# Antibody mutations against a plant glutaredoxin domain

A lysine stood out in the binding site of the target, a glutaredoxin domain-containing protein from Pentapetalae. It carried a positive charge on a strand, among glycines and hydrophobic residues, with helices and loops making up the rest of the site.

Target sequence: MCHCSYCIKESDEFCTYIVVDHQDLKMEKVTRLASEKGVVIFTKSSCCLCYAVNILFQEIGVSPVVHEIDQDPDGREMEKALMRLGCNAPVPAVFIGGKLMGSTNEIMSMHLSGSLTQLLKPYQTSLS

Starting antibody Fv: VH: QVQLVQSGAEVKKPGASVKVSCKASGYTFYNQFINWVRQAPGQGLEWMGDIGIEVDFVQYDKKFQGRVTMTRDTSISTAYMELSRLRSDDTAVYYCARPASGSDRDQTFAVWGQGTTVTVSS VL: DIQMTQSPSFLSASVGDRVTITCRASQGINNNLAWYQQKPEKAPKRLIYAASNLESGVPSRFSGSGSGTEFTLTISSLQPEDFATYYCQQGSPMTSTFGQGTKLEIK

Here is the predicted structure of the unmutated complex.
Amino acid sequence: MCHCSYCIKESDEFCTYIVVDHQDLKMEKVTRLASEKGVVIFTKSSCCLCYAVNILFQEIGVSPVVHEIDQDPDGREMEKALMRLGCNAPVPAVFIGGKLMGSTNEIMSMHLSGSLTQLLKPYQTSLS
Amino acid sequence: QVQLVQSGAEVKKPGASVKVSCKASGYTFYNQFINWVRQAPGQGLEWMGDIGIEVDFVQYDKKFQGRVTMTRDTSISTAYMELSRLRSDDTAVYYCARPASGSDRDQTFAVWGQGTTVTVSS
Amino acid sequence: DIQMTQSPSFLSASVGDRVTITCRASQGINNNLAWYQQKPEKAPKRLIYAASNLESGVPSRFSGSGSGTEFTLTISSLQPEDFATYYCQQGSPMTSTFGQGTKLEIK
Repeated sequence: MCHCSYCIKESDEFCTYIVVDHQDLKMEKVTRLASEKGVVIFTKSSCCLCYAVNILFQEIGVSPVVHEIDQDPDGREMEKALMRLGCNAPVPAVFIGGKLMGSTNEIMSMHLSGSLTQLLKPYQTSLS
Repeated sequence: QVQLVQSGAEVKKPGASVKVSCKASGYTFYNQFINWVRQAPGQGLEWMGDIGIEVDFVQYDKKFQGRVTMTRDTSISTAYMELSRLRSDDTAVYYCARPASGSDRDQTFAVWGQGTTVTVSS
Repeated sequence: DIQMTQSPSFLSASVGDRVTITCRASQGINNNLAWYQQKPEKAPKRLIYAASNLESGVPSRFSGSGSGTEFTLTISSLQPEDFATYYCQQGSPMTSTFGQGTKLEIK
């Protein structure tokens, strides 16, 4: 039930791979949660950097949806899914509009360049 | 196998708009983001922005903000890039490209469309 | 923005030579870097991803190394089909930037 093959021949524009199946439900759960409206952050309750990133979004005028994976019965498999999606930290894992944007370093880099605020405009609350 | 197929070459006059299509095939279970990259004759590669096929996400490079519009039609797995108020220096080959599905942290482009030549001349 | 600077911009070499192309990032990008080969009138073809991983089907004479801010593409024994333009690309999720390219020509 827990073995999946996945594509490793991407340079040939095809995949002989199959993924999954229902046994990969935790990837589907993570993808579904991450695709909810706005900004979604996967965190752990003991993560200081996760808290700092959340505060940054609030300072910009965005209220992220936070999923604490260490409080979720599927947390270990969700952690593996985040790593497969490309977030090796694996928390905080920040999704904006369903796109994985990265973890703390990537978010802070985008903030310092001004790119983060620009990207977040559609998701800001009505602040004056 | 070709997985991104683009629309054909375009010739436009300054001030016009052009809309290039990119049809994707071979979807996986994960969301895909189509990136647009252009290359003027004899020049390097220039990223323009990206758009989600299955999710409501779009971003543009600051250089093109205000002139580029990216849209999609999920029912036919097709992304579009429209560039308005064309100038002669918009003459280029326009590519769509995407990351590999299932790669860990790989955000670079494994799959490229064949390119669409847009010529802007008076 | 993260700027990517390639050197050299132009390289003339003979078949059988070992060539090295360098790419520097204006800030740390870990190993989020790819190398592309582009021949005239063709789309770029990815050779290396994540700094050092060889794409399937790419000859083993190509190799990539580096992390952080400095990266290197090496062709250990140049073949006639390797004359092309080479680009690096940083793989940041937010914006993607390419080096300006290195044109490799036969001497």

Residues are numbered sequentially along each chain, without an antibody numbering scheme. The structures were modeled rather than measured, so every effect on binding should be read as a prediction. Each step applied a mutation to the baseline, the best design up to that point, and was judged against it.

## Step 1: Heavy-chain Tyr30 to Val

The starting design could not be placed reliably on the target, so heavy-chain Tyr30, in CDR-H1, had no known partners. Its mutation to Val came out behind in the prediction. The variant's placement was also uncertain, and no contact explained the cost of trading an aromatic ring for a small branched side chain. Tyr30 stayed.

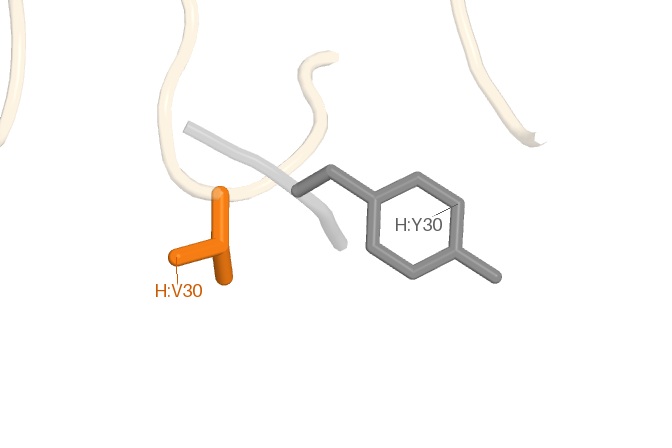
Heavy-chain Tyr30 to Val, with the old binder laid onto the new pose, the old side chain gray and the new one orange; target residues, blue in close-ups, were too distant to draw. In every panel, a dashed line is a polar contact in that particular model; the description keeps to bonds found in a majority of the models.

## Step 2: Heavy-chain Arg105 to Gln

In CDR-H3, heavy-chain Arg105, whose contacts were likewise unknown, became the neutral, polar Gln. The mutation was predicted to diminish binding and was dropped. Lost charge or reach may have mattered, but there was no dependable model of the complex to show it.

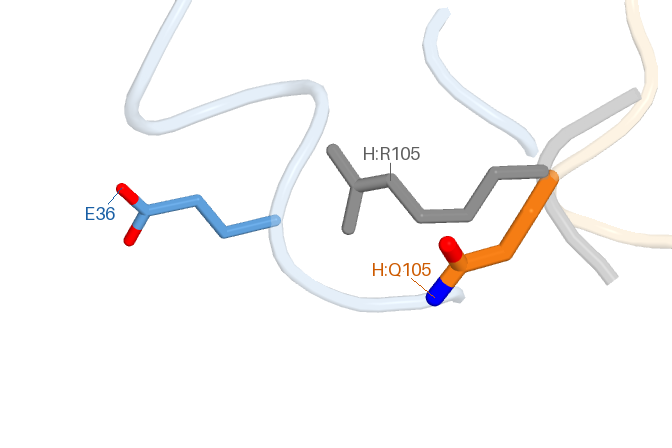
Heavy-chain Arg105 to Gln near target Glu36, with the old binder laid onto the new pose.

## Step 3: Heavy-chain Arg105 to Asn

The same arginine was changed to Asn, an amide one carbon shorter than Gln. This variant fell behind the baseline in the prediction. Its orientation remained unsettled, although the two amide results suggested that hydrogen-bonding ability alone could not replace arginine.

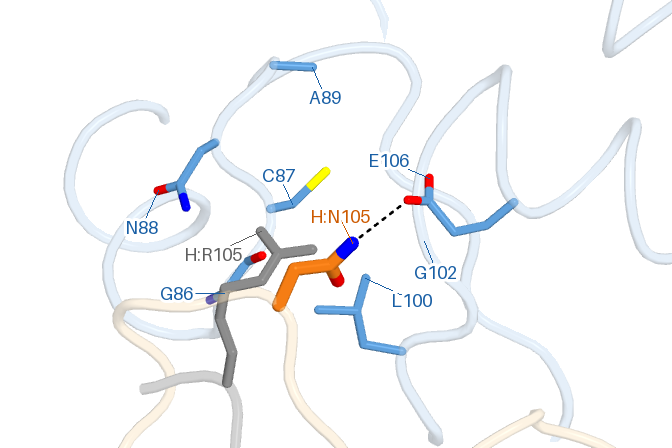
Heavy-chain Arg105 to Asn, shown with target Gly86 through Ala89, Leu100, Gly102 and Glu106.

## Step 4: Heavy-chain Phe57 to Tyr

Mutation to Tyr added a hydroxyl to heavy-chain Phe57, a CDR-H2 residue with no assignable contacts in the baseline. The change was predicted to destabilize the complex, so Phe was retained. Burying an unpaired hydroxyl can be costly, but the variant's geometry was too uncertain to confirm that explanation.

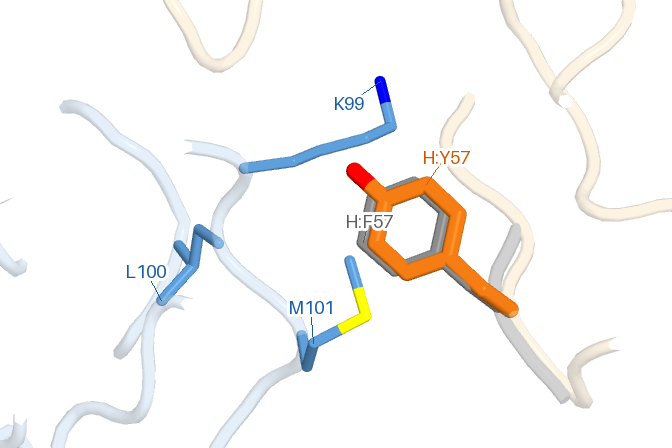
Heavy-chain Phe57 to Tyr beside target Lys99, Leu100 and Met101, with the old binder laid onto the new pose.

## Step 5: Heavy-chain Arg105 to Ser

Ser replaced the long side chain of heavy-chain Arg105, still without known partners, with a short one bearing a hydroxyl. Predicted binding diminished, and the baseline stood. No reliable interface emerged, though the result fitted a need for length, charge or both.

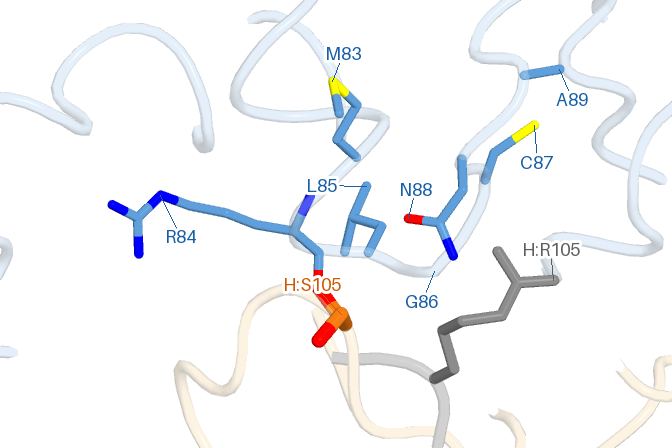
Heavy-chain Arg105 to Ser, shown with the target stretch from Met83 to Ala89.

## Step 6: Heavy-chain Phe33 to Asn

Heavy-chain Phe33 in CDR-H1, also without established contacts, was changed to the smaller, polar Asn. The prediction put this variant behind, and it was set aside. Loss of hydrophobic surface was a plausible cause, but the model offered no trustworthy contacts to support it.

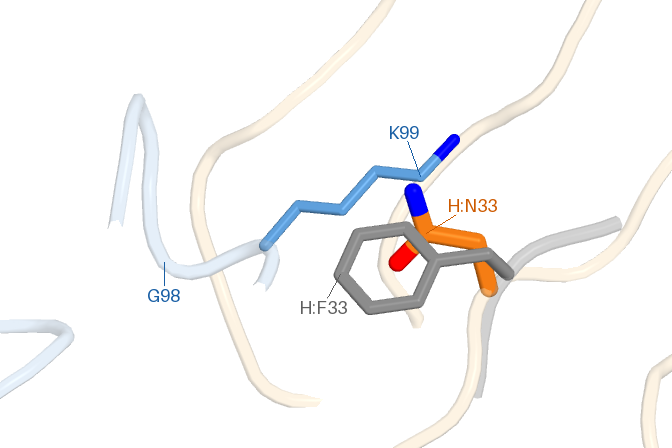
Heavy-chain Phe33 to Asn beside target Gly98 and Lys99.

## Step 7: Heavy-chain Arg105 to Lys

Lys preserved the positive charge and much of the length of heavy-chain Arg105, whose partners remained undefined. This mutation was predicted to destabilize the complex, and Arg stayed. The variant had no secure placement either. With Gln, Asn, Ser and Lys all behind, the likely preference was for arginine's flat guanidinium group, which can donate hydrogen bonds in several directions.

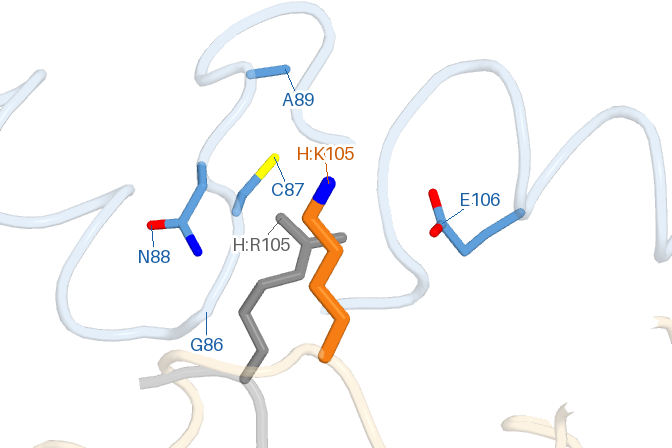
Heavy-chain Arg105 to Lys, shown with target Gly86 through Ala89 and Glu106.

## Step 8: Heavy-chain Asp104 to Leu

Heavy-chain Asp104, the neighboring CDR-H3 residue and equally without known partners, became the hydrophobic Leu. The variant came out far ahead in the prediction and became the baseline.

The antibody now had a well-defined position on the target. Leu104 formed a backbone-to-backbone hydrogen bond with target Leu85 and rested against target Gly86 and Leu100. Aspartate has the same backbone groups, so the difference probably lay in the side chain. A carboxylate is costly to strip of water beside a nonpolar patch, whereas leucine could settle there and let the backbones pair.

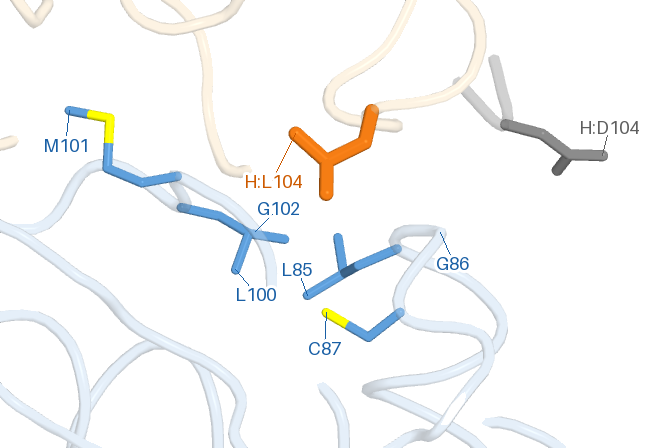
Heavy-chain Asp104 to Leu among target Leu85 through Cys87 and Leu100 through Gly102, with the old binder laid onto the new pose.

## Step 9: Heavy-chain Asp50 to Gly

In the new baseline, heavy-chain Asp50 of CDR-H2 formed a salt bridge with target Lys99. Mutation to Gly was predicted to diminish binding sharply and was not kept. The complex lost its defined arrangement, probably because glycine left the lysine without its countercharge. Added backbone flexibility may also have contributed.

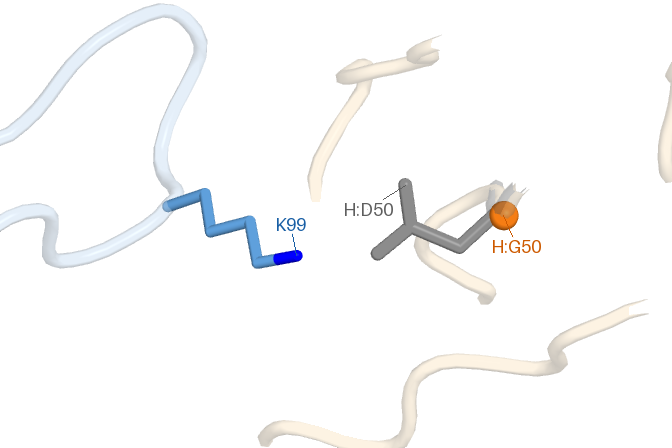
Heavy-chain Asp50 to Gly beside target Lys99, with the variant laid onto the baseline's pose.

## Step 10: Light-chain Pro93 to Gln

Light-chain Pro93, in CDR-L3, hydrogen-bonded through its backbone to target Lys99 and lay against target Met101. With Gln in its place, the design came out far behind in the prediction, so Pro remained. The variant could not be positioned reliably. Gln has a backbone carbonyl too, which suggested that the proline ring mattered for shaping the loop and aiming that carbonyl at the lysine.

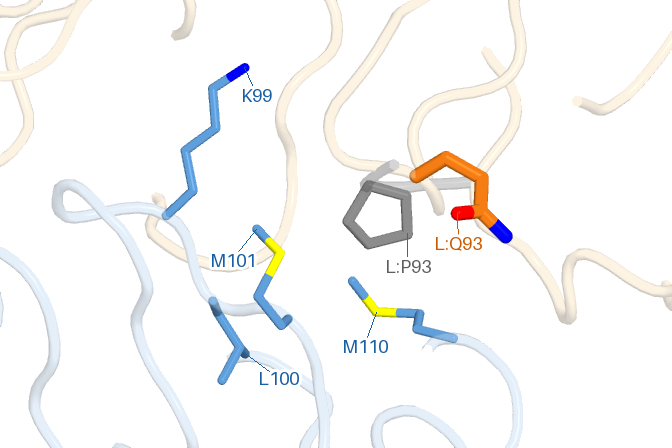
Light-chain Pro93 to Gln, shown with target Lys99, Leu100, Met101 and Met110.

## Step 11: Heavy-chain Phe33 to Tyr

Heavy-chain Phe33 leaned against target Lys99 in the baseline, and mutation to Tyr kept its ring while adding a hydroxyl. The change was predicted to destabilize the complex and was discarded.

Tyr33 still met the lysine, but heavy-chain Arg105 lost a hydrogen bond to target Asn88. Accommodating the hydroxyl may have shifted the interface. Together with the Asn result, this pointed to a preference for a wholly nonpolar ring at position 33.

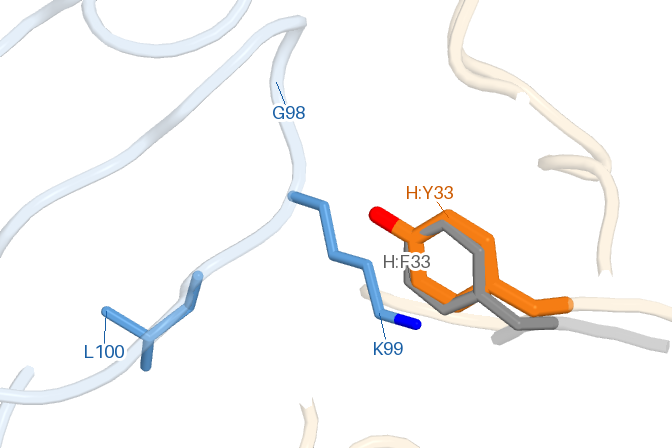
Heavy-chain Phe33 to Tyr beside target Gly98, Lys99 and Leu100.

## Step 12: Heavy-chain Val55 to Leu

Heavy-chain Val55 in CDR-H2, which sat against target Ser35 and Gly98, was lengthened to Leu. Predicted binding diminished greatly, and Val was retained. No dependable arrangement survived the mutation. Because valine lay against very small target residues, close to their backbone, there was probably little room for a longer side chain.

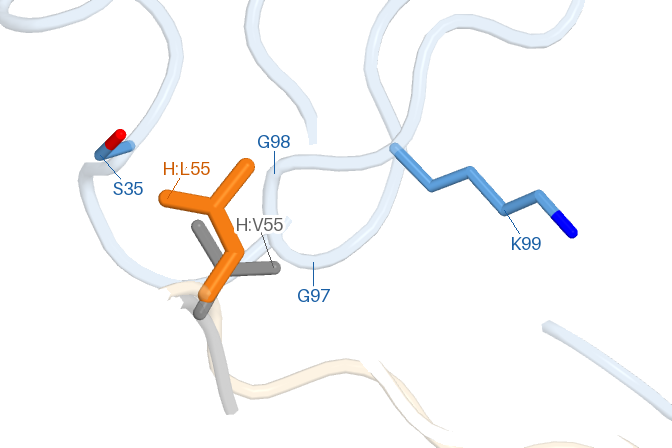
Heavy-chain Val55 to Leu near target Ser35, Gly97, Gly98 and Lys99, with the variant laid onto the baseline's pose.

## Step 13: Light-chain Met94 to Tyr

Light-chain Met94 in CDR-L3 touched target Met110, Ser115 and Leu119. Its mutation to Tyr was predicted to stabilize the complex substantially, and it joined heavy-chain Leu104 in the baseline.

Tyr94 kept the contacts with Met110 and Ser115 but gave up Leu119, while heavy-chain Tyr30 came against target Glu28. These changes alone did not explain so large a gain. A broad, rigid ring may have covered the surface around Met110 at less cost in flexibility than methionine.

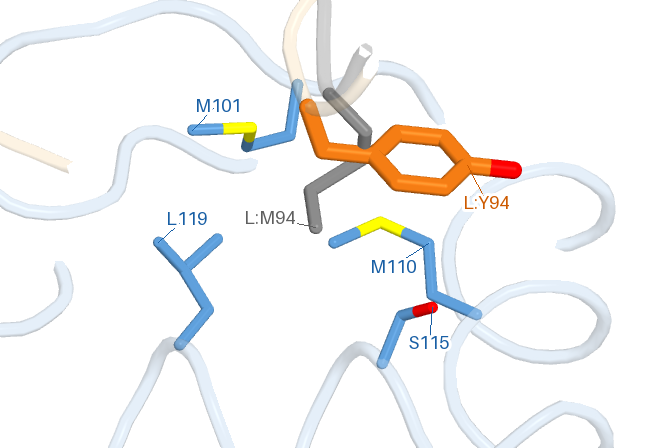
Light-chain Met94 to Tyr, shown with target Met101, Met110, Ser115 and Leu119.

## Step 14: Heavy-chain Gly102 to Pro

Heavy-chain Gly102 in CDR-H3 only grazed target Leu85. With Pro there, the design came out ahead in the prediction, and the mutation was carried forward.

Pro102 made fuller contact with Leu85. Elsewhere, heavy-chain Asn31 gained a hydrogen bond to target Ser35, the backbone of heavy-chain Asp56 gained one to target Tyr123, and heavy-chain Tyr30 left target Glu28. Proline probably supplied nonpolar surface while stiffening the loop that carried Leu104.

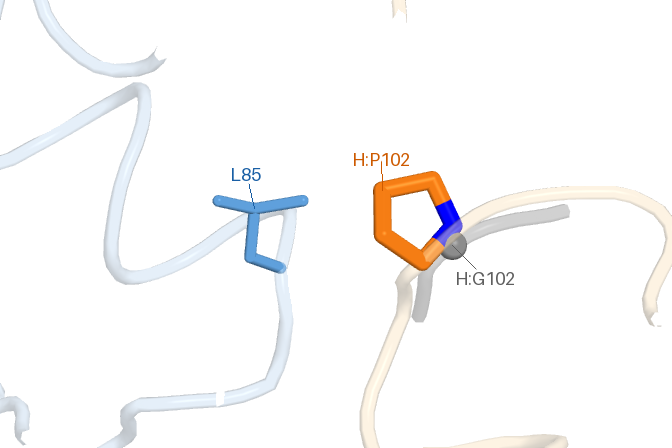
Heavy-chain Gly102 to Pro beside target Leu85.

## The design with heavy-chain Pro102 and Leu104 and light-chain Tyr94

The best design of the series combined heavy-chain Asp104 to Leu, light-chain Met94 to Tyr and heavy-chain Gly102 to Pro. It came out far ahead of the start in the prediction, with a confidently modeled interface.

Final sequence: VH: QVQLVQSGAEVKKPGASVKVSCKASGYTFYNQFINWVRQAPGQGLEWMGDIGIEVDFVQYDKKFQGRVTMTRDTSISTAYMELSRLRSDDTAVYYCARPASPSLRDQTFAVWGQGTTVTVSS VL: DIQMTQSPSFLSASVGDRVTITCRASQGINNNLAWYQQKPEKAPKRLIYAASNLESGVPSRFSGSGSGTEFTLTISSLQPEDFATYYCQQGSPYTSTFGQGTKLEIK

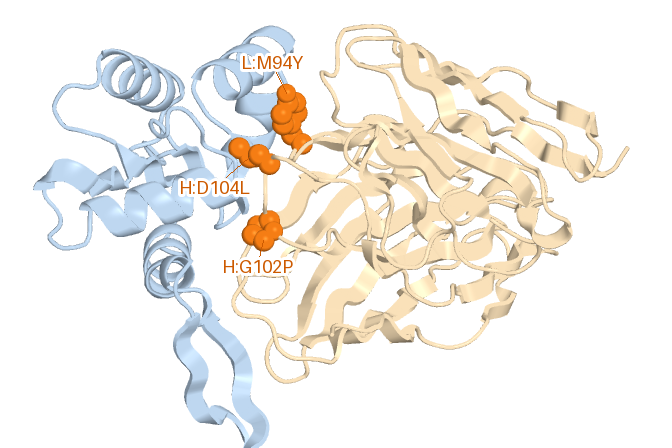
The whole final complex, with the target pale blue, the binder pale orange and the side chains that differ from the start as orange spheres.

The predictions favored a binder that surrounded target Lys99 with complementary groups: an acid at heavy-chain 50, nonpolar rings at heavy-chain 33 and 57, and the backbone of a proline at light-chain 93. In the final model, heavy-chain Phe57 also met target Ile96, Gly97 and Leu119, a largely hydrophobic setting that may explain its advantage over Tyr.

Around target Leu85 and Leu100, the predictions favored a nonpolar CDR-H3 surface, with proline at heavy-chain 102 and especially leucine at 104. Arginine was preferred at heavy-chain 105, where it hydrogen-bonded to target Asn88 and the backbone of target Met83 and Arg84. At light-chain 94, the preference was for tyrosine, which finished against target Met101 and Met110.

The largest predicted penalties came from having an acid at heavy-chain 104, removing the acid at heavy-chain 50, enlarging heavy-chain Val55, replacing light-chain Pro93 or leaving methionine at light-chain 94. The predictions also argued against added polarity at heavy-chain 33 or 57, valine at heavy-chain 30 and every substitute tried for heavy-chain Arg105, although most of those comparisons were made without a reliable model of the interface.